# Reading an Interface Step by Step: A Minibinder on a Bacterial Secretion Protein

The target is the hemolysin activation/secretion protein from *Serpentinimonas*; the sequence shown may be one domain of it. The binder is a 67-residue minibinder.

Target: MQKRYLMAALLGLSMIGFNAHAHGAPKAQHGGVVQVAADLGFELVARGAQAQIFVDDHGKPANVSQMTGQLTVLQGATRTQGALAPAGPNMLQANVQLAPGARAVATINRPNQPAITVRFVVK

Starting design: SEAERLIRRLRELLEALEAGEGGDEVWDEFYRLIEELPRRYNRPGDTKLQQTITDLYFRVDDAERRQ

This is the structural model for those sequences.
């Protein structure tokens, strides 16, 4: 079991969805870390003092104009948070710095839909 | 509520994992339930629940790294 969770943490996919019918691993398009949640792809990218999340809908840019959220980053013992807001056609941005090895949890809200929680380990 | 019961279960499982007392079934159940919690009950504006979920994720990551 520990091996499976370590493997899942490296890929960032929940083992709930890992079976004989598992989807192929998502590919990073912006040099970040990709995770799948709620049938969408989320790529977390470090950009200086900012963190960006690009949202992919089955290979196409997702419409993020109605999405909001929060990104919480843990680096060592330091915890920081920032609001996620649309900042590009398929990009959410928060004023939170990402360093290699940091752990991050994004909570993303959409109108009239369940909130999305996405877990990342920054490379 | 249903969410509160799920959170209590997650905390029990996590305490066992942190103590090194969890087997594969405990890890499996924890990861199954922690994915279910936000999917079923997390709502926009519920910052308390969002913080709880975030804290559970950070704690389980710490427990996993100690294995």
């Amino acid at each position: 079991m520990q091996k499976r969770y370590l493997m899942a943490a490296l890929l960032g996919l929940s083992m709930i969805g890992f079976n004989a019918h598992a989807h192929g691993a998502p590919k990073a398009q912006h040099g970040g870390v990709v995770q799948v949640a709620a049938d969408l792809g989320f790529e977390l990218v470090a950009r200086g003092a900012q963190a960006q999340i690009f949202v992919d809908d089955h290979g196409k840019p997702a419409n993020v104009s109605q999405m909001t959220g929060q990104l919480t980053v843990l680096q060592g013992a330091t915890r920081t948070q920032g609001a996620l807001a649309p900042a590009g056609p398929n990009m959410l941005q928060a004023n939170v710095q990402l360093a290699p090895g940091a752990r991050a949890v994004a909570t993303i809200n959409r109108p009239n839909q369940p909130a999305i929680t996405v877990r990342f380990v920054v490379k | 509520s249903e969410a509160e019961r799920l959170i209590r279960r997650l905390r029990e499982l996590l305490e066992a994992l942190e103590a090194g007392e969890g087997g594969d079934e405990v890890w499996d159940e924890f990861y199954r339930l922690i994915e279910e919690l936000p999917r079923r009950y997390n709502r926009p504006g519920d910052t308390k629940l969002q913080q709880t979920i975030t804290d559970l994720y950070f704690r389980v990551d710490d427990a996993e790294r100690r294995q």

The site lies mostly on target strands, with residues Gln70, Thr72, Leu74, Arg79, Gln81, Arg103, Ala104, Val105, Thr107, Asn109 and Ile116 to Arg119. A target loop, Asn112 to Ala115, borders it. The surface is therefore mixed: small and greasy side chains, several polar ones, and three arginines (79, 103 and 119) that carry positive charge.

On the binder, the regions to watch are helix 2, the loop around residues 42 to 45, and helix 3. The starting design had no reliably predicted placement on the target, so its contacts cannot be described.

Everything here, structures and outcomes alike, was computed; no experiment has checked any of it.

Each step altered the working design, meaning the best one so far. Before reading each outcome, try to guess it.

## 1. F58H/D61E

Both changes sat on helix 3 of the binder. F58H replaced an aromatic, greasy side chain with a smaller, more polar ring, and D61E lengthened an acid while keeping its charge. With no dependable placement, neither old residue had contacts to report.

By the model, this version was less likely to bind, and the working design stayed as it was. The new residues had no dependable placement either, so the contacts don't explain the result. One possibility is that histidine's polarity suited position 58 less well than phenylalanine.

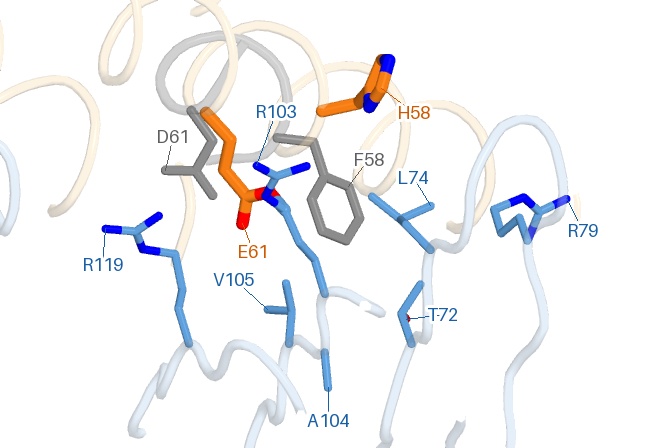
Close-up of F58H/D61E, with the old side chains in gray, the new ones in orange and target residues in blue, including Thr72, Leu74, Arg79, Arg103, Val105 and Arg119. Here and below, any dashes link polar atoms that lie close in one sampled model; the text goes by what most predictions agree on, which may be fewer bonds.

## 2. R43M/D62E

R43M, in the binder's loop, exchanged a charged side chain for a flexible, nonpolar one. D62E, on helix 3, again kept an acid and made it longer. The old residues still had no placement to judge them by.

The modelled interaction got stronger, and both changes were carried forward. Met43 now rested against target Gln113, while Glu62 had no lasting contact with the target. An uncharged side chain may suit this uncharged stretch of the target's loop better than arginine, though the two changes were not tested apart.

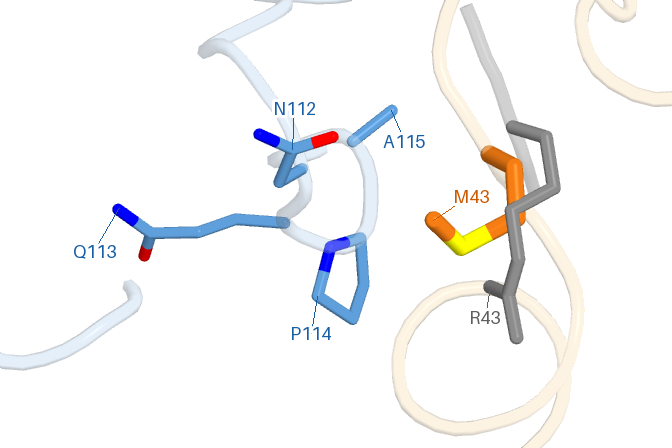
Close-up of R43M beside target residues Asn112, Gln113, Pro114 and Ala115.

## 3. P38K/D55N

P38K, on helix 2, put a long, positively charged side chain where proline had rested against target Thr117. D55N, on helix 3, removed a negative charge that had formed a salt bridge with target Arg79.

The model now rated binding much more likely, and both changes joined the working design. Lys38 only skimmed Pro114 and Thr117, and Asn55 held Arg79 by a hydrogen bond instead of a salt bridge. Elsewhere, binder Tyr31 lost its contact with target Met7. On paper these contacts look no stronger than before, so they don't explain so large a gain.

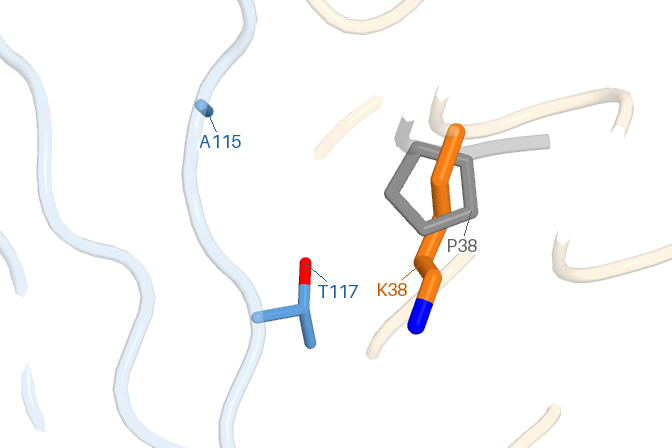
Close-up of P38K beside target residues Ala115 and Thr117.

## 4. K38A/Q50R/F58Q

K38A cut back the helix 2 lysine that lightly touched Pro114 and Thr117. On helix 3, Q50R replaced a glutamine that lay against Thr107 and hydrogen-bonded to Asn109. F58Q replaced the phenylalanine, which now covered Thr72, Leu74, Arg79, Arg103 and Val105, with a polar side chain.

Modelled binding became much weaker, and the working design was kept. No reliable placement remained, so the new contacts can't be read. Losing the aromatic ring at 58 probably hurt, since it had touched so much of the site, but three changes came together and none can be singled out.

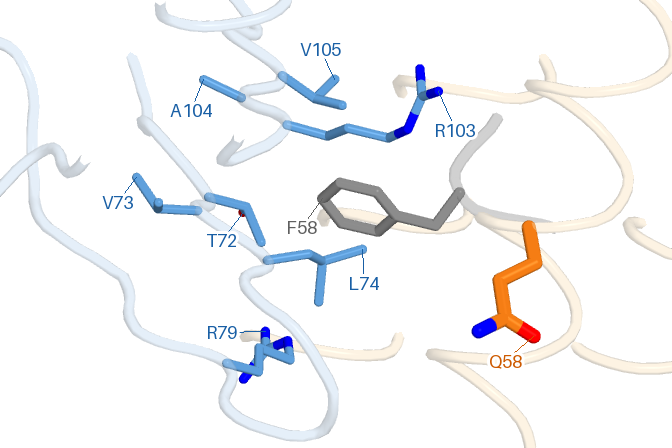
Close-up of F58Q beside target residues Thr72, Leu74, Arg79, Arg103 and Val105, among others.

## 5. N42G/Q50L

N42G, in the loop, removed a side chain from a residue whose backbone was paired by a hydrogen bond with the backbone of target Ala115. Q50L, on helix 3, replaced the glutamine touching Thr107 and Asn109 with a greasy side chain.

By the model, the pair was less likely to bind, and neither change was kept. Gly42 preserved the backbone pairing, as a residue with no side chain can. Leu50 lay against Thr107 and Ala115 but gave up the hydrogen bond to Asn109, a loss that may have outweighed the added greasy contact in this version.

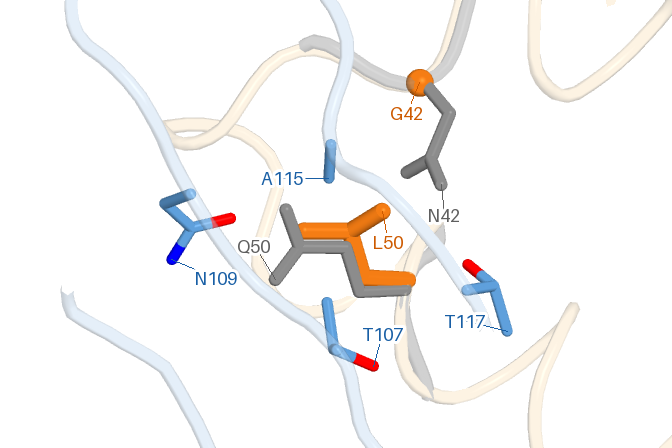
Close-up of Q50L/N42G beside target residues Thr107, Asn109, Ala115 and Thr117.

## 6. N42Q/T47I

N42Q lengthened the loop side chain at the residue whose backbone paired with Ala115. T47I, at the start of helix 3, made a polar residue greasy at a position with no lasting target contact.

The predicted interaction weakened greatly, and the working design stood. The binder shifted on the target. Gln42 touched Ala115 but lost the backbone pairing, while Met43 came away from Gln113 and Gln50 lost its bond to Asn109. Ile47 still had no lasting contact. The longer side chain at 42 may have disturbed the loop, though T47I could also have played a part.

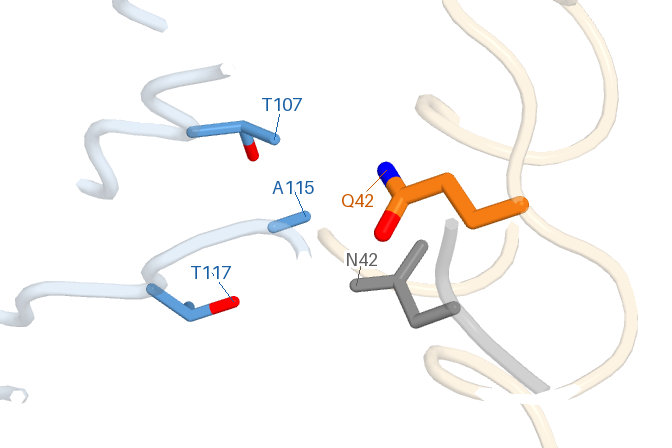
Close-up of N42Q beside target residues Thr107, Ala115 and Thr117.

## 7. M43P/Q50D/N55D

M43P put a rigid, smaller side chain in the loop where methionine had rested on Gln113 and Pro114. Q50D shortened and charged the residue that reached Thr107 and Asn109. N55D restored the acid facing Arg79.

The model judged this version less likely to bind, so nothing was carried forward. Again the binder shifted. Pro43 merely brushed Ala115, and Asp50 kept Thr107 but not the bond to Asn109, although the backbone of binder Gly45 now made one there. Asp55 regained its salt bridge with Arg79, and Glu64 lost its contact with target Arg4. The smaller proline probably covered less of the target's loop than methionine had.

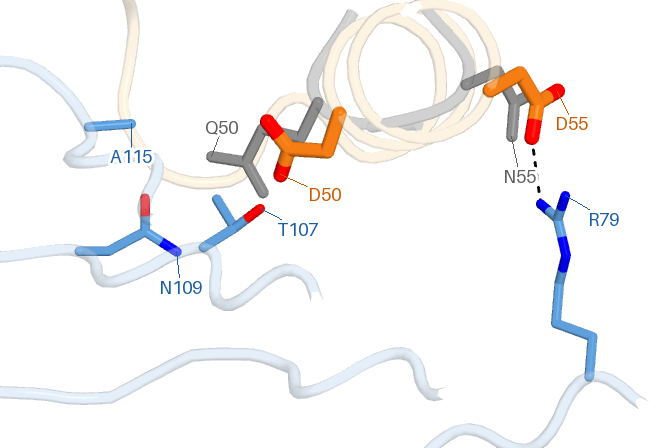
Close-up of Q50D/N55D beside target residues Arg79, Thr107, Asn109 and Ala115.

## 8. D28A/Y31F/I34V/A63V

Three changes fell on helix 2. D28A removed an acid that grazed target Met7 and Leu11, Y31F took the hydroxyl off a tyrosine resting on Ala8, and I34V trimmed a residue without lasting target contact. A63V enlarged another such residue, on helix 3.

Modelled binding improved, and all four changes entered the working design. Phe31 lightly touched Arg119, while Ala28, Val34 and Val63 had no lasting contacts. Elsewhere, Tyr57 settled on Val105, and Glu64 left Arg4 to form a salt bridge with Arg119. Binder Arg65 also no longer crowded the like charge of Arg103. Better-matched charges may have helped, but no single change can take the credit.

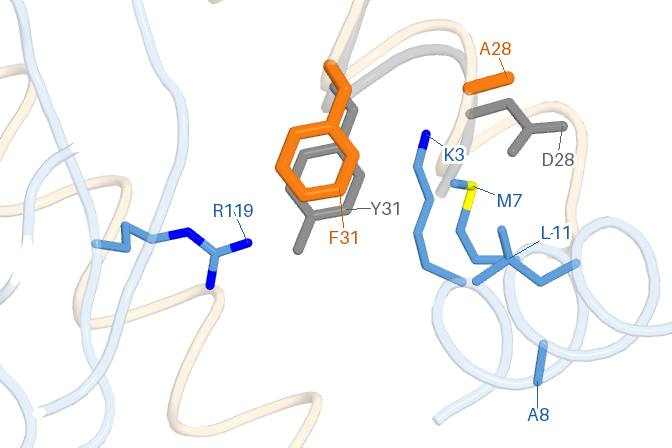
Close-up of Y31F/D28A beside target residues Lys3, Met7, Ala8, Leu11 and Arg119.

## 9. N42G/R65M

N42G returned, at the loop residue whose backbone paired with Ala115. R65M, on helix 3, replaced an arginine that lightly touched target Arg103 with an uncharged side chain.

This pair was less likely to bind, by the model, and was set aside. Gly42 kept the backbone pairing, and Met65 rested more fully on Arg103. Nothing in these contacts accounts for the decline.

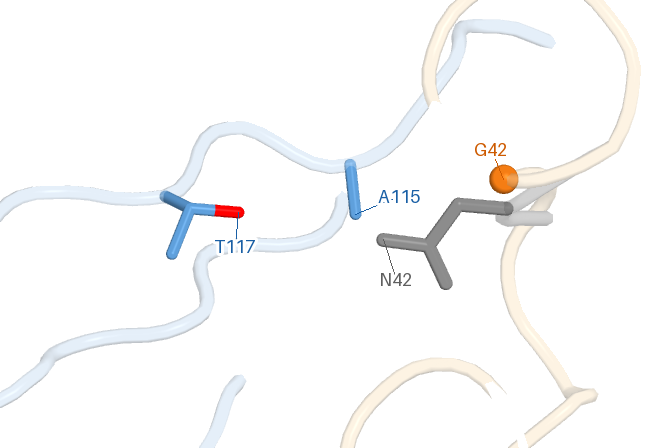
Close-up of N42G beside target residues Ala115 and Thr117.

## 10. N42G/N55D

Here the glycine came with N55D, which put the acid back on helix 3 where asparagine hydrogen-bonded to Arg79.

The modelled interaction was about as strong as before, and the working design did not change. Gly42 held its pairing with Ala115, and Asp55 formed a salt bridge with Arg79. The added charge pairing may have been offset by other costs; the contacts don't reveal any.

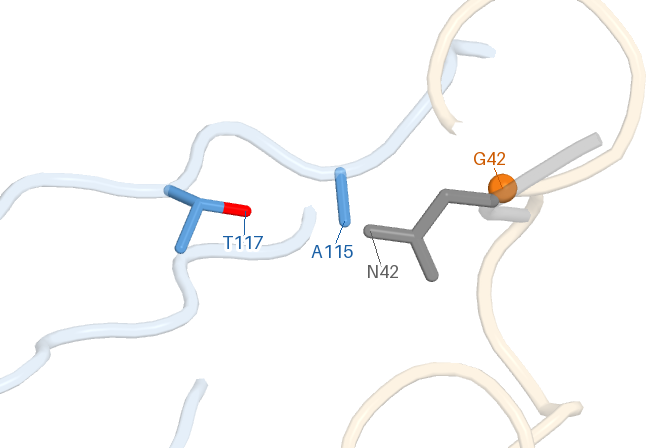
Close-up of N42G beside target residues Ala115 and Thr117.

## 11. F31W/R39F/Q50E

F31W enlarged the aromatic residue on helix 2 that grazed Arg119. R39F, on the same helix, swapped a charged residue lightly touching Pro114 for a greasy ring. Q50E gave a negative charge to the helix 3 residue in contact with Thr107 and Asn109.

Predicted binding fell sharply, and none of the changes was kept. The placement was no longer reliable, so no new contacts can be described. A charge at position 50, which touched only uncharged target residues, may have been poorly matched, but the other two changes may matter as much.

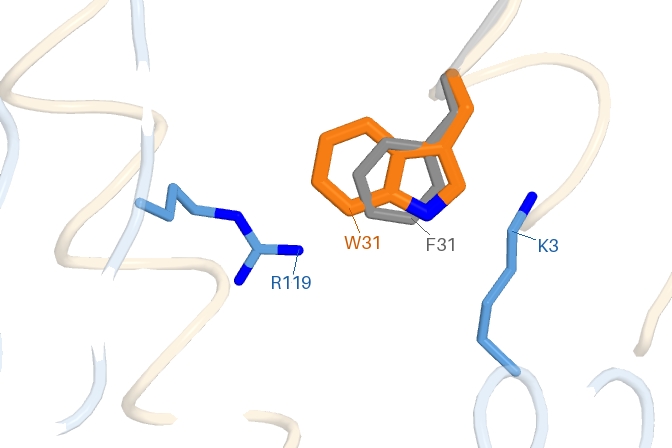
Close-up of F31W, laid onto the earlier design's pose, beside target residues Lys3 and Arg119.

## 12. N55D/R65M

This step joined two changes already seen on helix 3: N55D, where asparagine hydrogen-bonded to Arg79, and R65M, where arginine grazed Arg103.

The model gave this version a lower chance of binding, and the working design remained. Asp55 made its salt bridge and Met65 rested on Arg103, so the contacts again fail to explain the loss. A comparison helps, though: N42G and N55D together made little difference, yet each did worse when paired with R65M. That points, without proof, to R65M as the costly change.

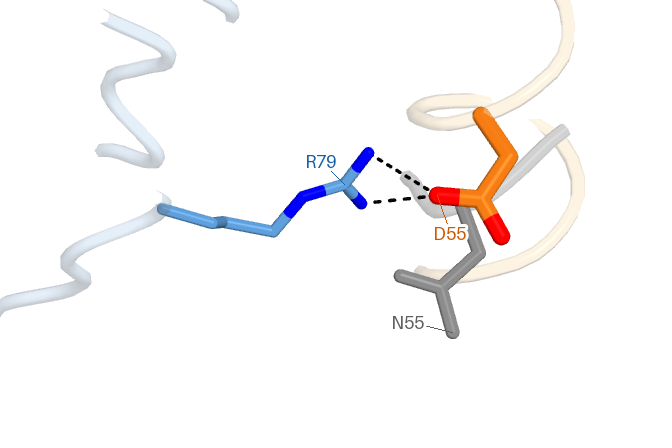
Close-up of N55D beside target residue Arg79.

## 13. N55D/F58M/Q67H

N55D came back with two new partners. F58M replaced the aromatic ring that covered Thr72, Leu74, Arg79, Arg103, Ala104 and Val105 with a flexible, nonaromatic side chain. Q67H altered the binder's last residue, which had no lasting contact.

The modelled interaction became far weaker, and the working design was retained. The binder shifted, and Met58 no longer touched Arg103 or Ala104. Asp55 formed its salt bridge, and His67 touched nothing lasting. Glu64 gained a salt bridge with Arg103, Met43 left Asn112, and Pro44 moved from Asn109 to Gln113. Methionine is greasy too, so the aromatic ring itself may matter at 58.

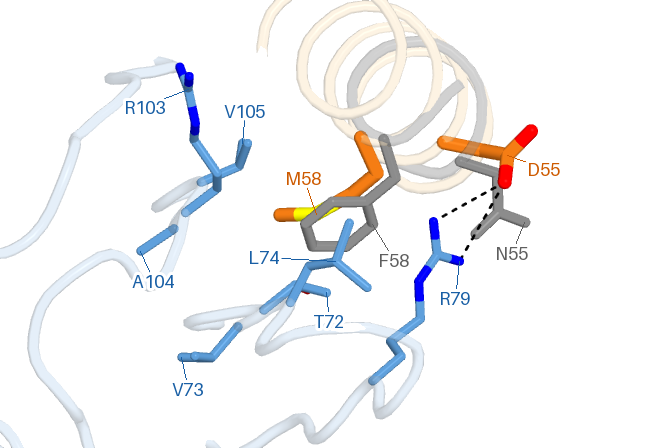
Close-up of F58M/N55D beside target residues Thr72, Leu74, Arg79, Arg103 and Val105, among others.

## 14. D24P/N42G/Q50L

D24P put a proline near the start of helix 2, at a residue without lasting target contact. N42G and Q50L came together again, at the loop residue paired with Ala115 and the helix 3 residue touching Thr107 and Asn109.

By the model, binding became much more likely, and all three changes were carried forward. Gly42 kept its backbone pairing and Leu50 stayed on Thr107. As the binder shifted, Lys38 and Tyr57 each gained a hydrogen bond to Thr117, and the backbone of Gly45 gained one to Asn109. That last bond may have made up for the one glutamine lost. The glycine and leucine had done worse together in an earlier working design, so their value seems to depend on the rest of the binder; whether D24P made the difference is unknown.

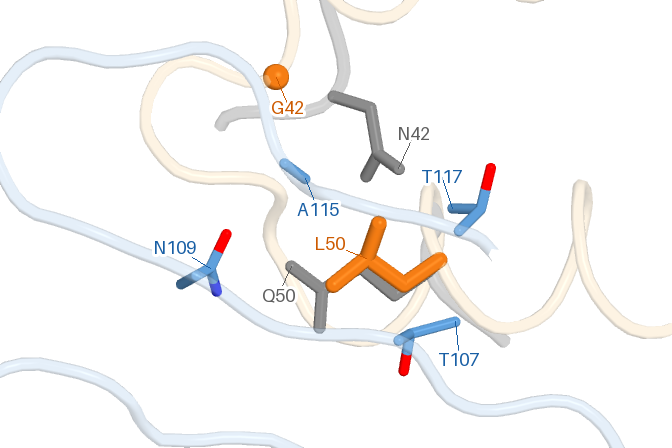
Close-up of Q50L/N42G beside target residues Thr107, Asn109, Ala115 and Thr117.

## 15. F31Y/M43R/Q51R

F31Y restored the hydroxyl on the helix 2 ring near Arg119. M43R put a charge back in the loop, where methionine rested on Asn112, Gln113 and Pro114. Q51R, on helix 3, replaced a glutamine hydrogen-bonded to target Gln81.

Modelled binding dropped steeply, and the working design was unchanged. With no reliable placement, the new contacts are unknown. Arginine in place of methionine may again have been a poor match for the uncharged loop, but the changes can't be separated.

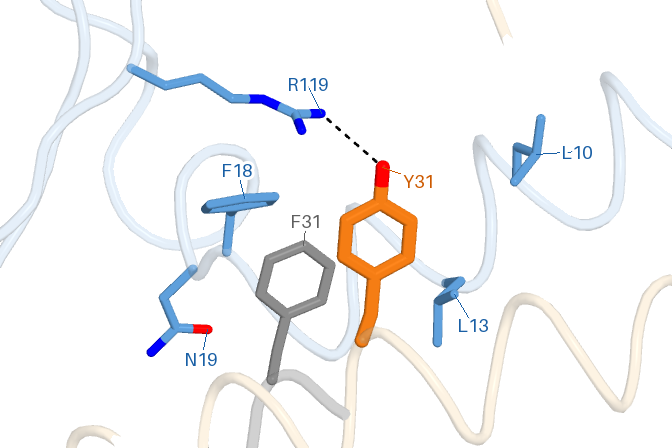
Close-up of F31Y beside target residues Leu10, Leu13, Phe18, Asn19 and Arg119.

## 16. L50F/Y57N/E64Q

All three changes were on helix 3. L50F enlarged the greasy residue on Thr107. Y57N removed an aromatic ring that lay against Val105, Thr117 and Arg119 and hydrogen-bonded to Thr117. E64Q neutralized the acid in a salt bridge with Arg119.

This version was far less likely to bind, by the model, and was not carried forward. Its placement was unreliable, leaving no new contacts to compare. Losing both the ring at 57 and the charge at 64 would be expected to weaken the hold on Arg119, though the larger side chain at 50 may also have contributed.

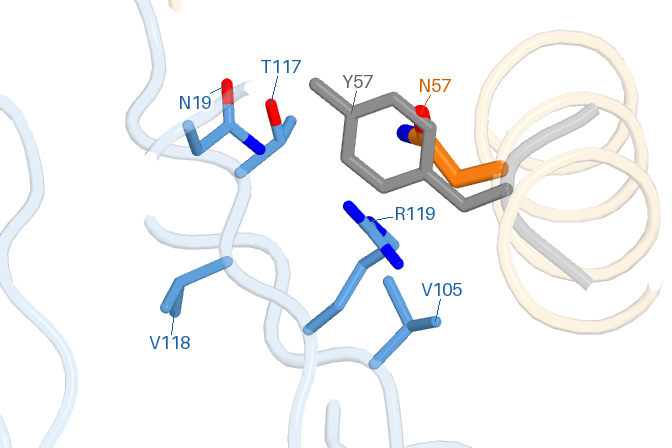
Close-up of Y57N, laid onto the earlier design's pose, beside target residues Asn19, Val105, Thr117, Val118 and Arg119.

## The design that came out ahead

The overall best was the working design formed by D24P/N42G/Q50L on top of the earlier gains. The model rated it far more likely to bind than the starting design, with a confidently predicted interface.

Final design: SEAERLIRRLRELLEALEAGEGGPEVWAEFFRLVEELKRRYGMPGDTKLLQTITNLYFRVDEVERRQ

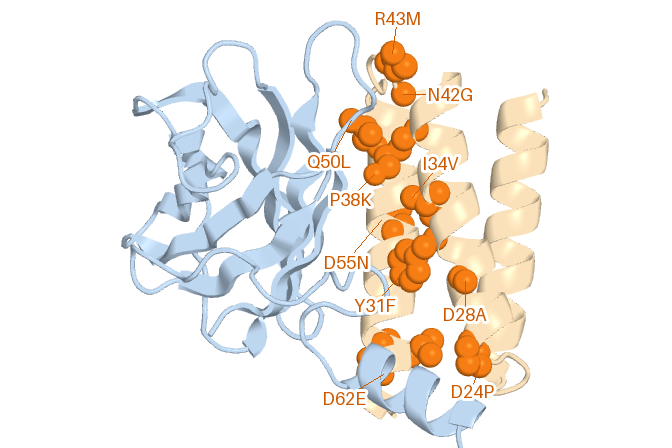
The whole final complex, with the target in pale blue, the binder in pale orange, and the side chains that differ from the start as orange spheres.

## What this target wants from a binder

The predictions favor a helix 3 with an aromatic center. Phe58 covers the patch from Thr72 to Val105, and every version with histidine, glutamine or methionine there did worse, always alongside other changes. Tyr57 adds a ring and a hydrogen bond at Thr117; its one replacement, asparagine, came in a group that failed badly in the model.

The target's arginines favor acids or polar partners. In the final model, Asp61 and Glu64 form salt bridges with Arg119. At Arg79, asparagine serves well: returning to aspartate restored a salt bridge but never brought a predicted gain. Keeping Arg65 also looks wiser than changing it to methionine, though the contacts don't say why.

In the loop, the predictions favor an uncharged, flexible methionine at 43 over arginine or proline, and a residue at 42 that keeps the backbone pairing with Ala115. Glycine does so, but its benefit depended on its companions; glutamine lost the pairing.

Position 50 faces Thr107 and favors an uncharged side chain of moderate size. Leucine is in the best design, yet it did worse in an earlier one, and arginine, aspartate, glutamate and phenylalanine all appeared in losing groups. Lysine at 38 looks worth keeping for its contact with Thr117, though it was never tested alone.

Above all, avoid putting polar side chains in place of the central aromatics, or charges where the target offers no partner.